Mutating a nanobody against the Barwin domain of pro-hevein

Target, the Barwin domain of Hevea brasiliensis pro-hevein: GSASNVLATYHLYNSQDHGWDLNAASAYCSTWDANKPYSWRSKYGWTAFCGPVGAHGQSSCGKCLSVTNTGTGAKTTVRIVDQCSNGGLDLDVNVFRQLDTDGKGYERGHITVNYQFVDCGD

Starting nanobody, numbered sequentially along the chain: ELQLVESGGGLVQAGGSLTVSCAASGRTSSIVWAGWSRQAPGKERELVAIIWRSGDIFYADTVKGRFTISRDNAKNTLYLQMNSLKPEDTAMYYCAAALDENDRFKYWGQGTQVTVSG

A model of the two together, with the target as the first chain:
Amino acid sequence: GSASNVLATYHLYNSQDHGWDLNAASAYCSTWDANKPYSWRSKYGWTAFCGPVGAHGQSSCGKCLSVTNTGTGAKTTVRIVDQCSNGGLDLDVNVFRQLDTDGKGYERGHITVNYQFVDCGD
Amino acid sequence: ELQLVESGGGLVQAGGSLTVSCAASGRTSSIVWAGWSRQAPGKERELVAIIWRSGDIFYADTVKGRFTISRDNAKNTLYLQMNSLKPEDTAMYYCAAALDENDRFKYWGQGTQVTVSG
Repeated sequence: GSASNVLATYHLYNSQDHGWDLNAASAYCSTWDANKPYSWRSKYGWTAFCGPVGAHGQSSCGKCLSVTNTGTGAKTTVRIVDQCSNGGLDLDVNVFRQLDTDGKGYERGHITVNYQFVDCGD
Repeated sequence: ELQLVESGGGLVQAGGSLTVSCAASGRTSSIVWAGWSRQAPGKERELVAIIWRSGDIFYADTVKGRFTISRDNAKNTLYLQMNSLKPEDTAMYYCAAALDENDRFKYWGQGTQVTVSG
């Protein structure tokens, strides 16, 4: 599934600084995924998911999204680790800044993205 | 500390118009973004519209061009003007607000029902 014109905000997971520990982040998906290997938890940057396409809740935990910033064209792959309420994505701040190559989204607190569910390759 | 109360819901025929309101009280000066979400029976809650303190606005594609979000800061009231209503717009409409740019919607109203018939 895919969606266009989706709101993305950022969240201060700071996943690398906290050792990619889902319990420390109090992430919704930690109930099921906290014991995944380090290589799984650190393979992709993190996002919360509440977008218009795709199930919300447990069934989307651990799935991957290809995310494109429509304003800059920057693209990356992220893993769903959490729920949100903004109707889109709540990206780890480091992922958000990677997509926000012109810096304007960070100043406003949000960007507009397209996303597509993709195979995580694991 | 922040309370949100929706009003103005009701029954309306397809193609009609309706405006719902959200009165905020308490720490209203701290609101950095506020908006509307909706939930139809058996479906997940979906975002409708957001307005930031800056005046930036975001609309979901399903309502863009038909709905208008606005606010009256003197009355601490958020509005959603809904035009060209469709049966698919039938839902409980919730007002929500955040007090921090990095925060998620933390404060929610109890909702107002909009029912579109025909």

Every structure and binding outcome here was computed, and nothing was measured.

1. The p.Ile50Val variant, set against the starting nanobody, was a stronger predicted binder. In CDR2, Ile50 had only grazed target Leu7 and Asn86, and valine just brushed Leu7. Elsewhere, binder Leu47 gained packing on target Leu7, and binder Asp56 on target His110, so the shorter side chain may have let its neighbours settle closer. This design became the incumbent.

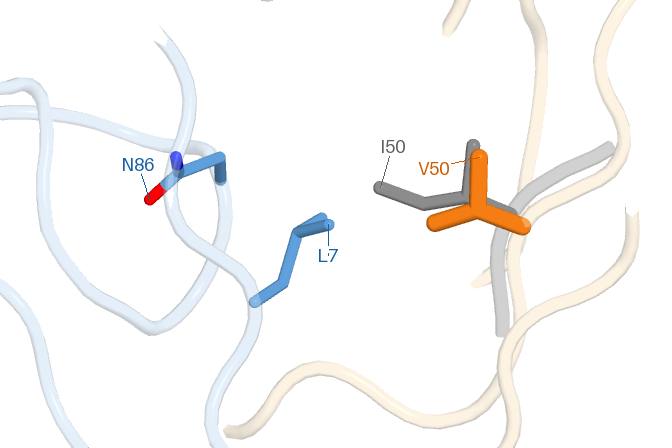
The p.Ile50Val site with target Leu7 and Asn86, showing the old side chain in gray, the new in orange and target residues in blue. In every panel, a dashed line is a polar contact in that particular model; a bond that most other predictions lack is treated as absent in the text.

2. As for p.Glu101His with p.Asn102Tyr, both in CDR3, this design was predicted to bind more tightly. Glu101 had hardly reached target Glu107 and Gly109, whereas histidine lay against target Tyr10, Arg108 and Gly109 and hydrogen-bonded to the Arg108 backbone. Tyr102 covered target Tyr10 and Leu12, as asparagine had. Fuller packing or the removal of an acid near Glu107 could have helped, but neither mutation was tested alone. Both were carried forward.

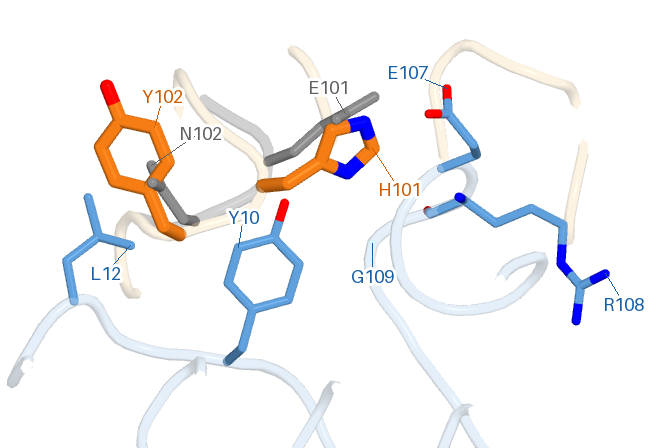
The mutations p.Glu101His and p.Asn102Tyr beside target Tyr10, Leu12, Glu107, Arg108 and Gly109.

3. For this binder, p.Trp33Arg with p.Arg104Met greatly hindered predicted binding. In CDR1, Trp33 had rested on target Thr9 and Asn86, while its replacement merely skimmed target Gly109. In CDR3, Arg104 had made salt bridges to target Asp82 and Asp90 and hydrogen bonds to Tyr13 and the Gln83 backbone. Methionine offered only packing, on target Cys84 and Asp90. Binder Asp56 also lost its salt bridge to target Arg108. Either mutation could have been responsible, and neither was kept.

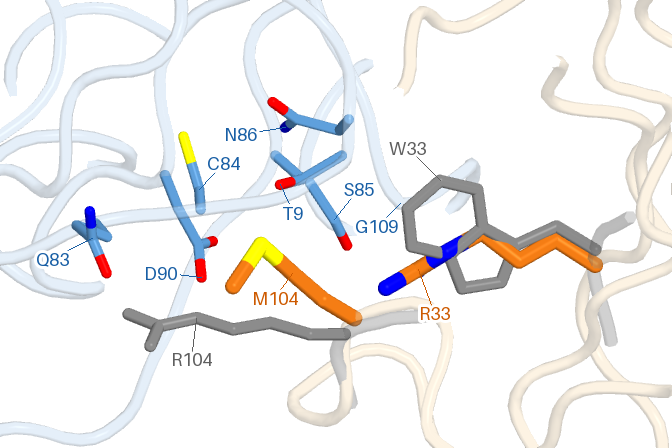
The mutations p.Trp33Arg and p.Arg104Met with target residues including Thr9, Cys84, Asn86, Asp90 and Gly109.

4. What p.Phe58Tyr with p.His101Pro did, basically, was sharply reduce predicted binding. In the incumbent, CDR2 Phe58 lay across target Asn5, Val6 and Leu7, and His101 bonded to the target's Arg108 backbone. The variant could not be placed reliably, so its contacts offered no explanation. Tyrosine adds a hydroxyl and proline constrains a loop, and either might have interfered.

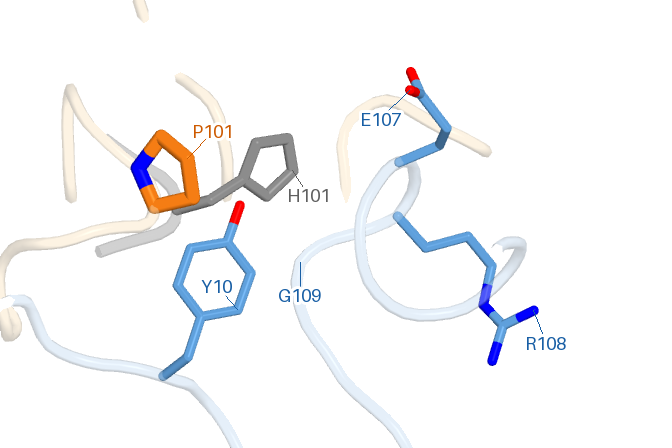
The p.His101Pro site with target Tyr10, Glu107, Arg108 and Gly109.

5. Putting p.Phe58Ser and p.His101Asp in the binder severely weakened modelled binding. No trustworthy pose emerged. Serine removed the ring that had covered target Asn5 to Leu7, and aspartate returned an acid to the position near target Glu107. Both were plausible costs, but they could not be separated.

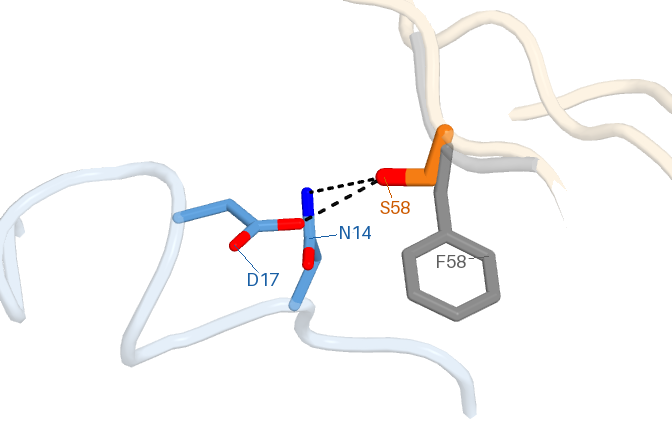
The p.Phe58Ser site with target Asn14 and Asp17, the old binder overlaid on the new pose.

6. With p.Phe58His and p.Arg104Ile, predicted target engagement was much reduced relative to the incumbent. His58 retained only Leu7 of phenylalanine's three target partners. Ile104 sat against target Cys84, Ser85, Asn86 and Asp90 but made none of arginine's polar bonds, and binder Asp61 lost its hold on target Asn5. Thinner packing at 58, a greasy group in a polar site at 104, or both may have been to blame.

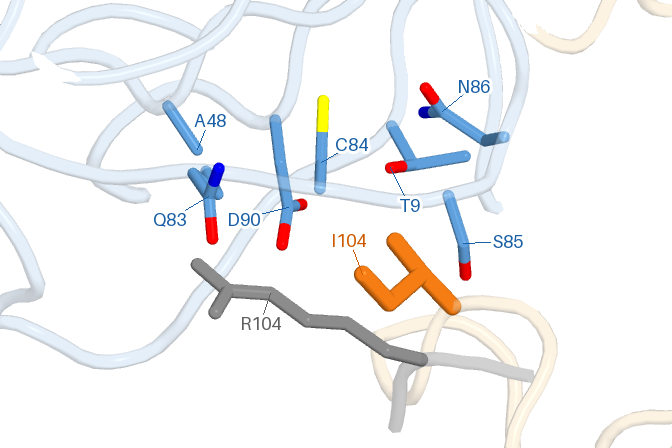
The p.Arg104Ile site with target residues including Cys84, Ser85, Asn86 and Asp90.

7. The p.His101Val and p.Tyr102Leu variant, set against the incumbent, was a roughly equivalent predicted binder. Valine gave up histidine's hydrogen bond and only brushed target Arg108 and Gly109, while leucine still covered target Tyr10 and Leu12. Hydrogen bonds involving backbone atoms appeared from binder Glu44, Tyr59 and Phe105 to target His56, Asn5 and Ser85, respectively, and may have compensated. Apparently neither ring was indispensable, but the incumbent stayed.

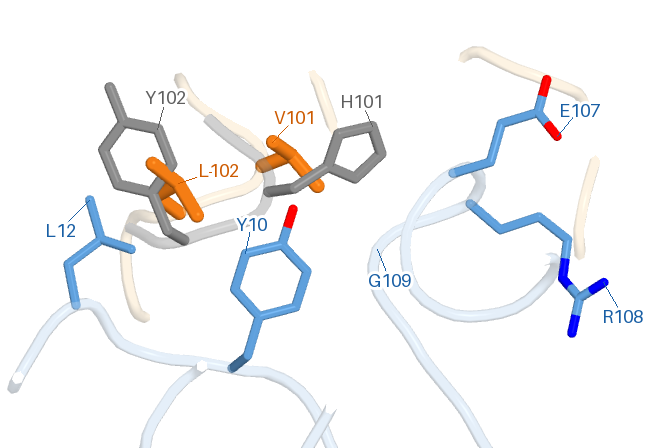
The mutations p.His101Val and p.Tyr102Leu beside target Tyr10, Leu12, Glu107, Arg108 and Gly109.

8. As for p.Trp52Phe in CDR2, this design was expected to bind more loosely. Both rings packed against target Leu7 and His110. Binder Trp33 lost contact with target Asn86, although new hydrogen bonds formed elsewhere, so the contacts explained little. Since this mutation came alone, a fair inference was that the patch preferred tryptophan's broader surface.

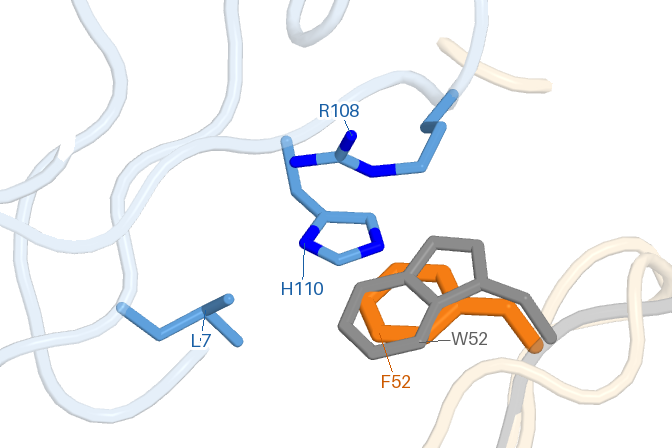
The p.Trp52Phe site with target Leu7, Arg108 and His110.

9. For this binder, p.Trp52Thr with p.Phe58Ser badly hindered predicted binding. The two aromatic rings had shared target Leu7, and with small hydroxyl-bearing side chains in their place, the nanobody had no dependable position on the target. Losing so much hydrophobic cover was a likely cause.

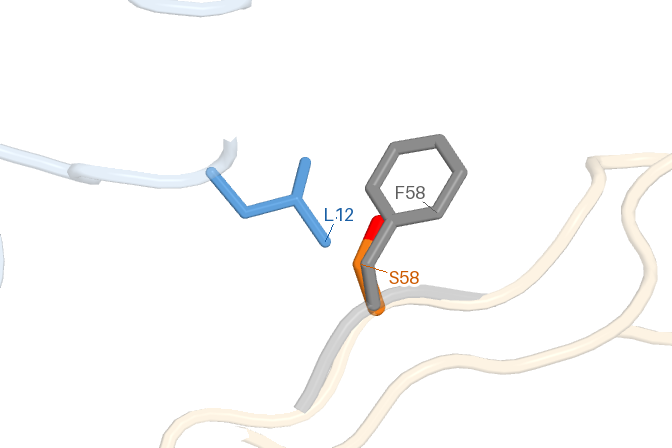
The p.Phe58Ser site with target Leu12, the old binder superimposed on the new pose.

10. What p.Asp56Tyr with p.His101Met did was cut predicted binding steeply. In CDR2, Asp56 had formed a salt bridge with target Arg108 and a hydrogen bond with His110, and neutral tyrosine could not reproduce that charge pair. Methionine, meanwhile, replaced the ring lying against target Tyr10. The new pose was too uncertain to interpret, leaving the lost charge only a suspect.

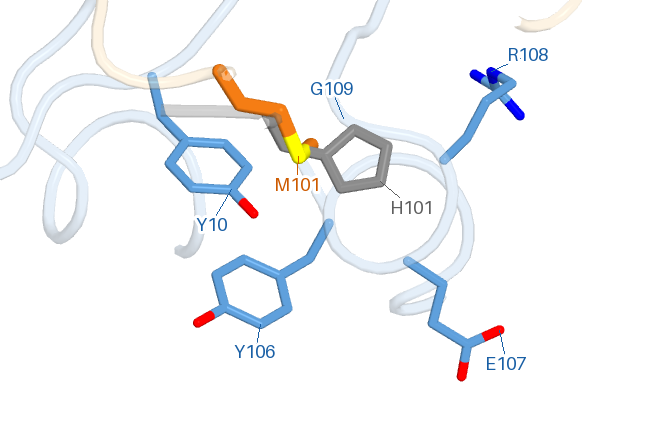
The p.His101Met site with target Tyr10 and Tyr106 through Gly109.

11. Putting p.His101Gln and p.Arg104Gln in the binder slightly strengthened predicted binding. Gln101 shed histidine's packing and only grazed target Tyr10. Gln104 gave up arginine's salt bridges but hydrogen-bonded to target Thr9 and Asp90 and to the backbones of Ser85 and Asn86. The bonds from binder Glu44, Tyr59 and Phe105 seen in design 7 also appeared. An amide both donates and accepts hydrogen bonds, which may have suited this polar site, though the small gain belonged to the pair. Both mutations joined the incumbent.

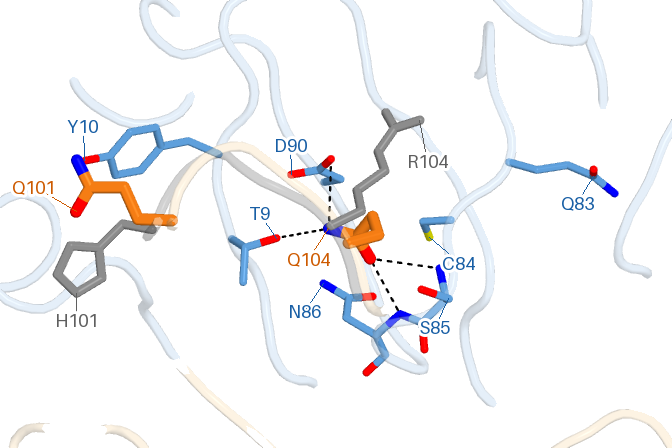
The mutations p.His101Gln and p.Arg104Gln with target residues including Thr9, Tyr10, Ser85, Asn86 and Asp90.

12. With p.Trp52His, predicted target engagement fell far below the new incumbent's. Tryptophan had still covered target Leu7 and His110, and this single change left no credible pose. Histidine is smaller and more polar than tryptophan or phenylalanine, which fitted a need for a broad hydrophobic face here.

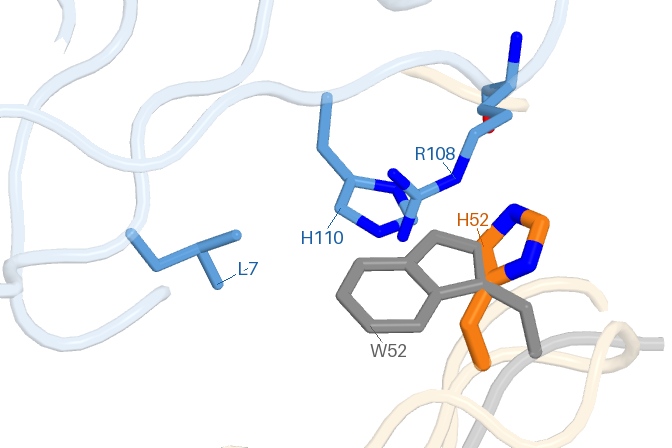
The p.Trp52His site with target Leu7, Arg108 and His110.

13. The p.Trp52Tyr and p.Gln104Ile variant, set against the incumbent, was a far weaker predicted binder. Its placement was unreliable, so only the old contacts gave clues. Tyrosine offered a smaller ring to target Leu7 and His110, and isoleucine could not make glutamine's side-chain hydrogen bonds. Either loss may have mattered.

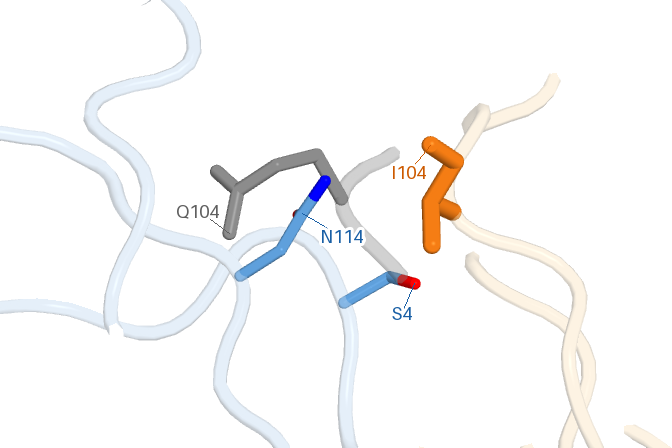
The p.Gln104Ile site with target Ser4 and Asn114, the old binder overlaid on the new pose.

14. As for p.Trp52Ser with p.Phe58Gly, this design was predicted to bind far more loosely. No convincing complex was obtained. As in design 9, both rings around target Leu7 were gone, and serine and glycine presumably left little to pack against that strand.

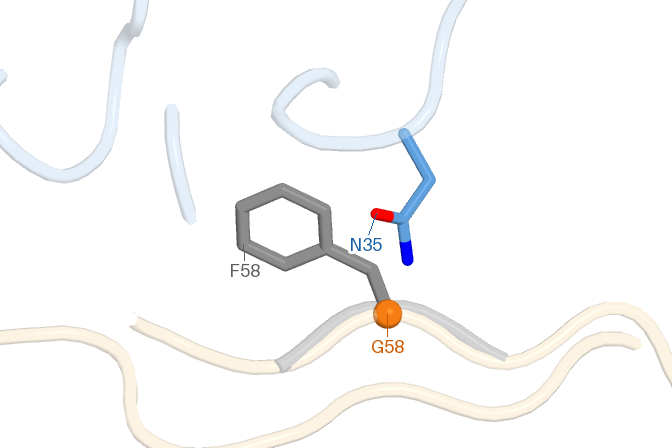
The p.Phe58Gly site with target Asn35, the old binder superimposed on the new pose.

15. For this binder, p.Trp52Leu with p.Asp56Gln strongly hindered predicted binding. Both original residues had contacted target His110, and the variant gave no reliable pose for comparison. Leucine kept hydrophobicity without the flat ring, and glutamine kept polarity without the charge that paired with target Arg108, so either could have fallen short. The incumbent stood.

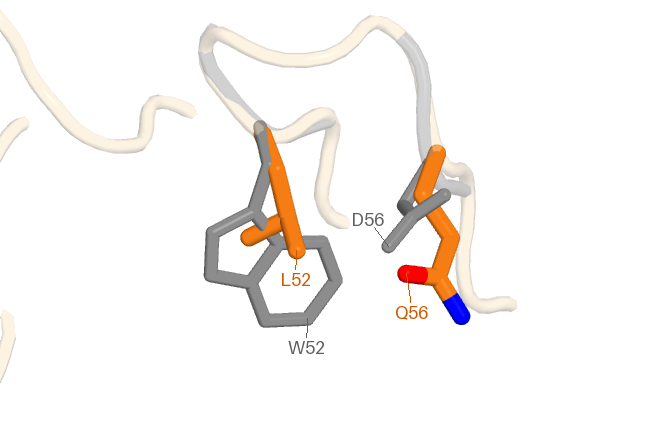
The mutations p.Trp52Leu and p.Asp56Gln, with the old binder overlaid on the new pose and no target residues drawn.

The best overall was design 11, carrying p.Ile50Val, p.Glu101Gln, p.Asn102Tyr and p.Arg104Gln relative to the start. It was predicted to bind far better than the starting nanobody, through a confidently modelled interface.

Its sequence: ELQLVESGGGLVQAGGSLTVSCAASGRTSSIVWAGWSRQAPGKERELVAVIWRSGDIFYADTVKGRFTISRDNAKNTLYLQMNSLKPEDTAMYYCAAALDQYDQFKYWGQGTQVTVSG

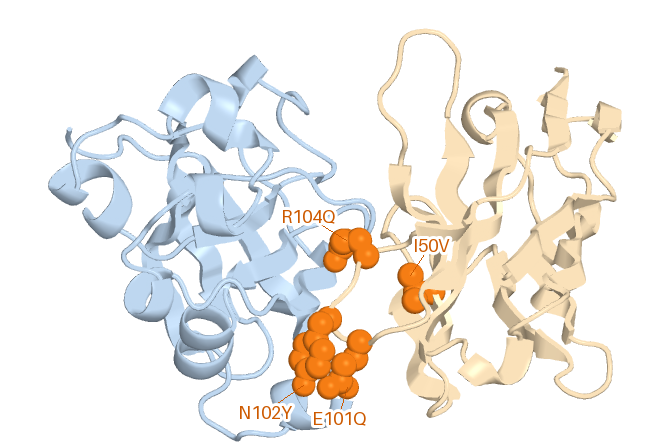
The whole final complex, with the target in pale blue, the binder in pale orange and side chains differing from the start as orange spheres.

For this target, the predictions favored aromatic cover around its Leu7, supplied by binder Trp52 and Phe58. Tryptophan had the clearest support, since even phenylalanine fell short, while Phe58 was only changed in pairs. Nearby, valine beat isoleucine at binder position 50, and acidic Asp56 complemented target Arg108. Binder Trp33 covered target Thr9 and Asn86, while binder Glu44, Leu47, Tyr59, Asp61 and Phe105 added contacts but were never varied.

In CDR3, the favored designs had a hydrogen-bonding side chain at 104, glutamine or arginine, facing target Asp90, and tyrosine or leucine at 102 over target Tyr10 and Leu12. Position 101 accommodated histidine, valine or glutamine in the combinations tried. The predictions argued against shrinking Trp52 and, on the weaker evidence of paired mutations, against replacing Trp33 or Phe58, neutralizing Asp56, or putting a hydrophobic side chain at 104.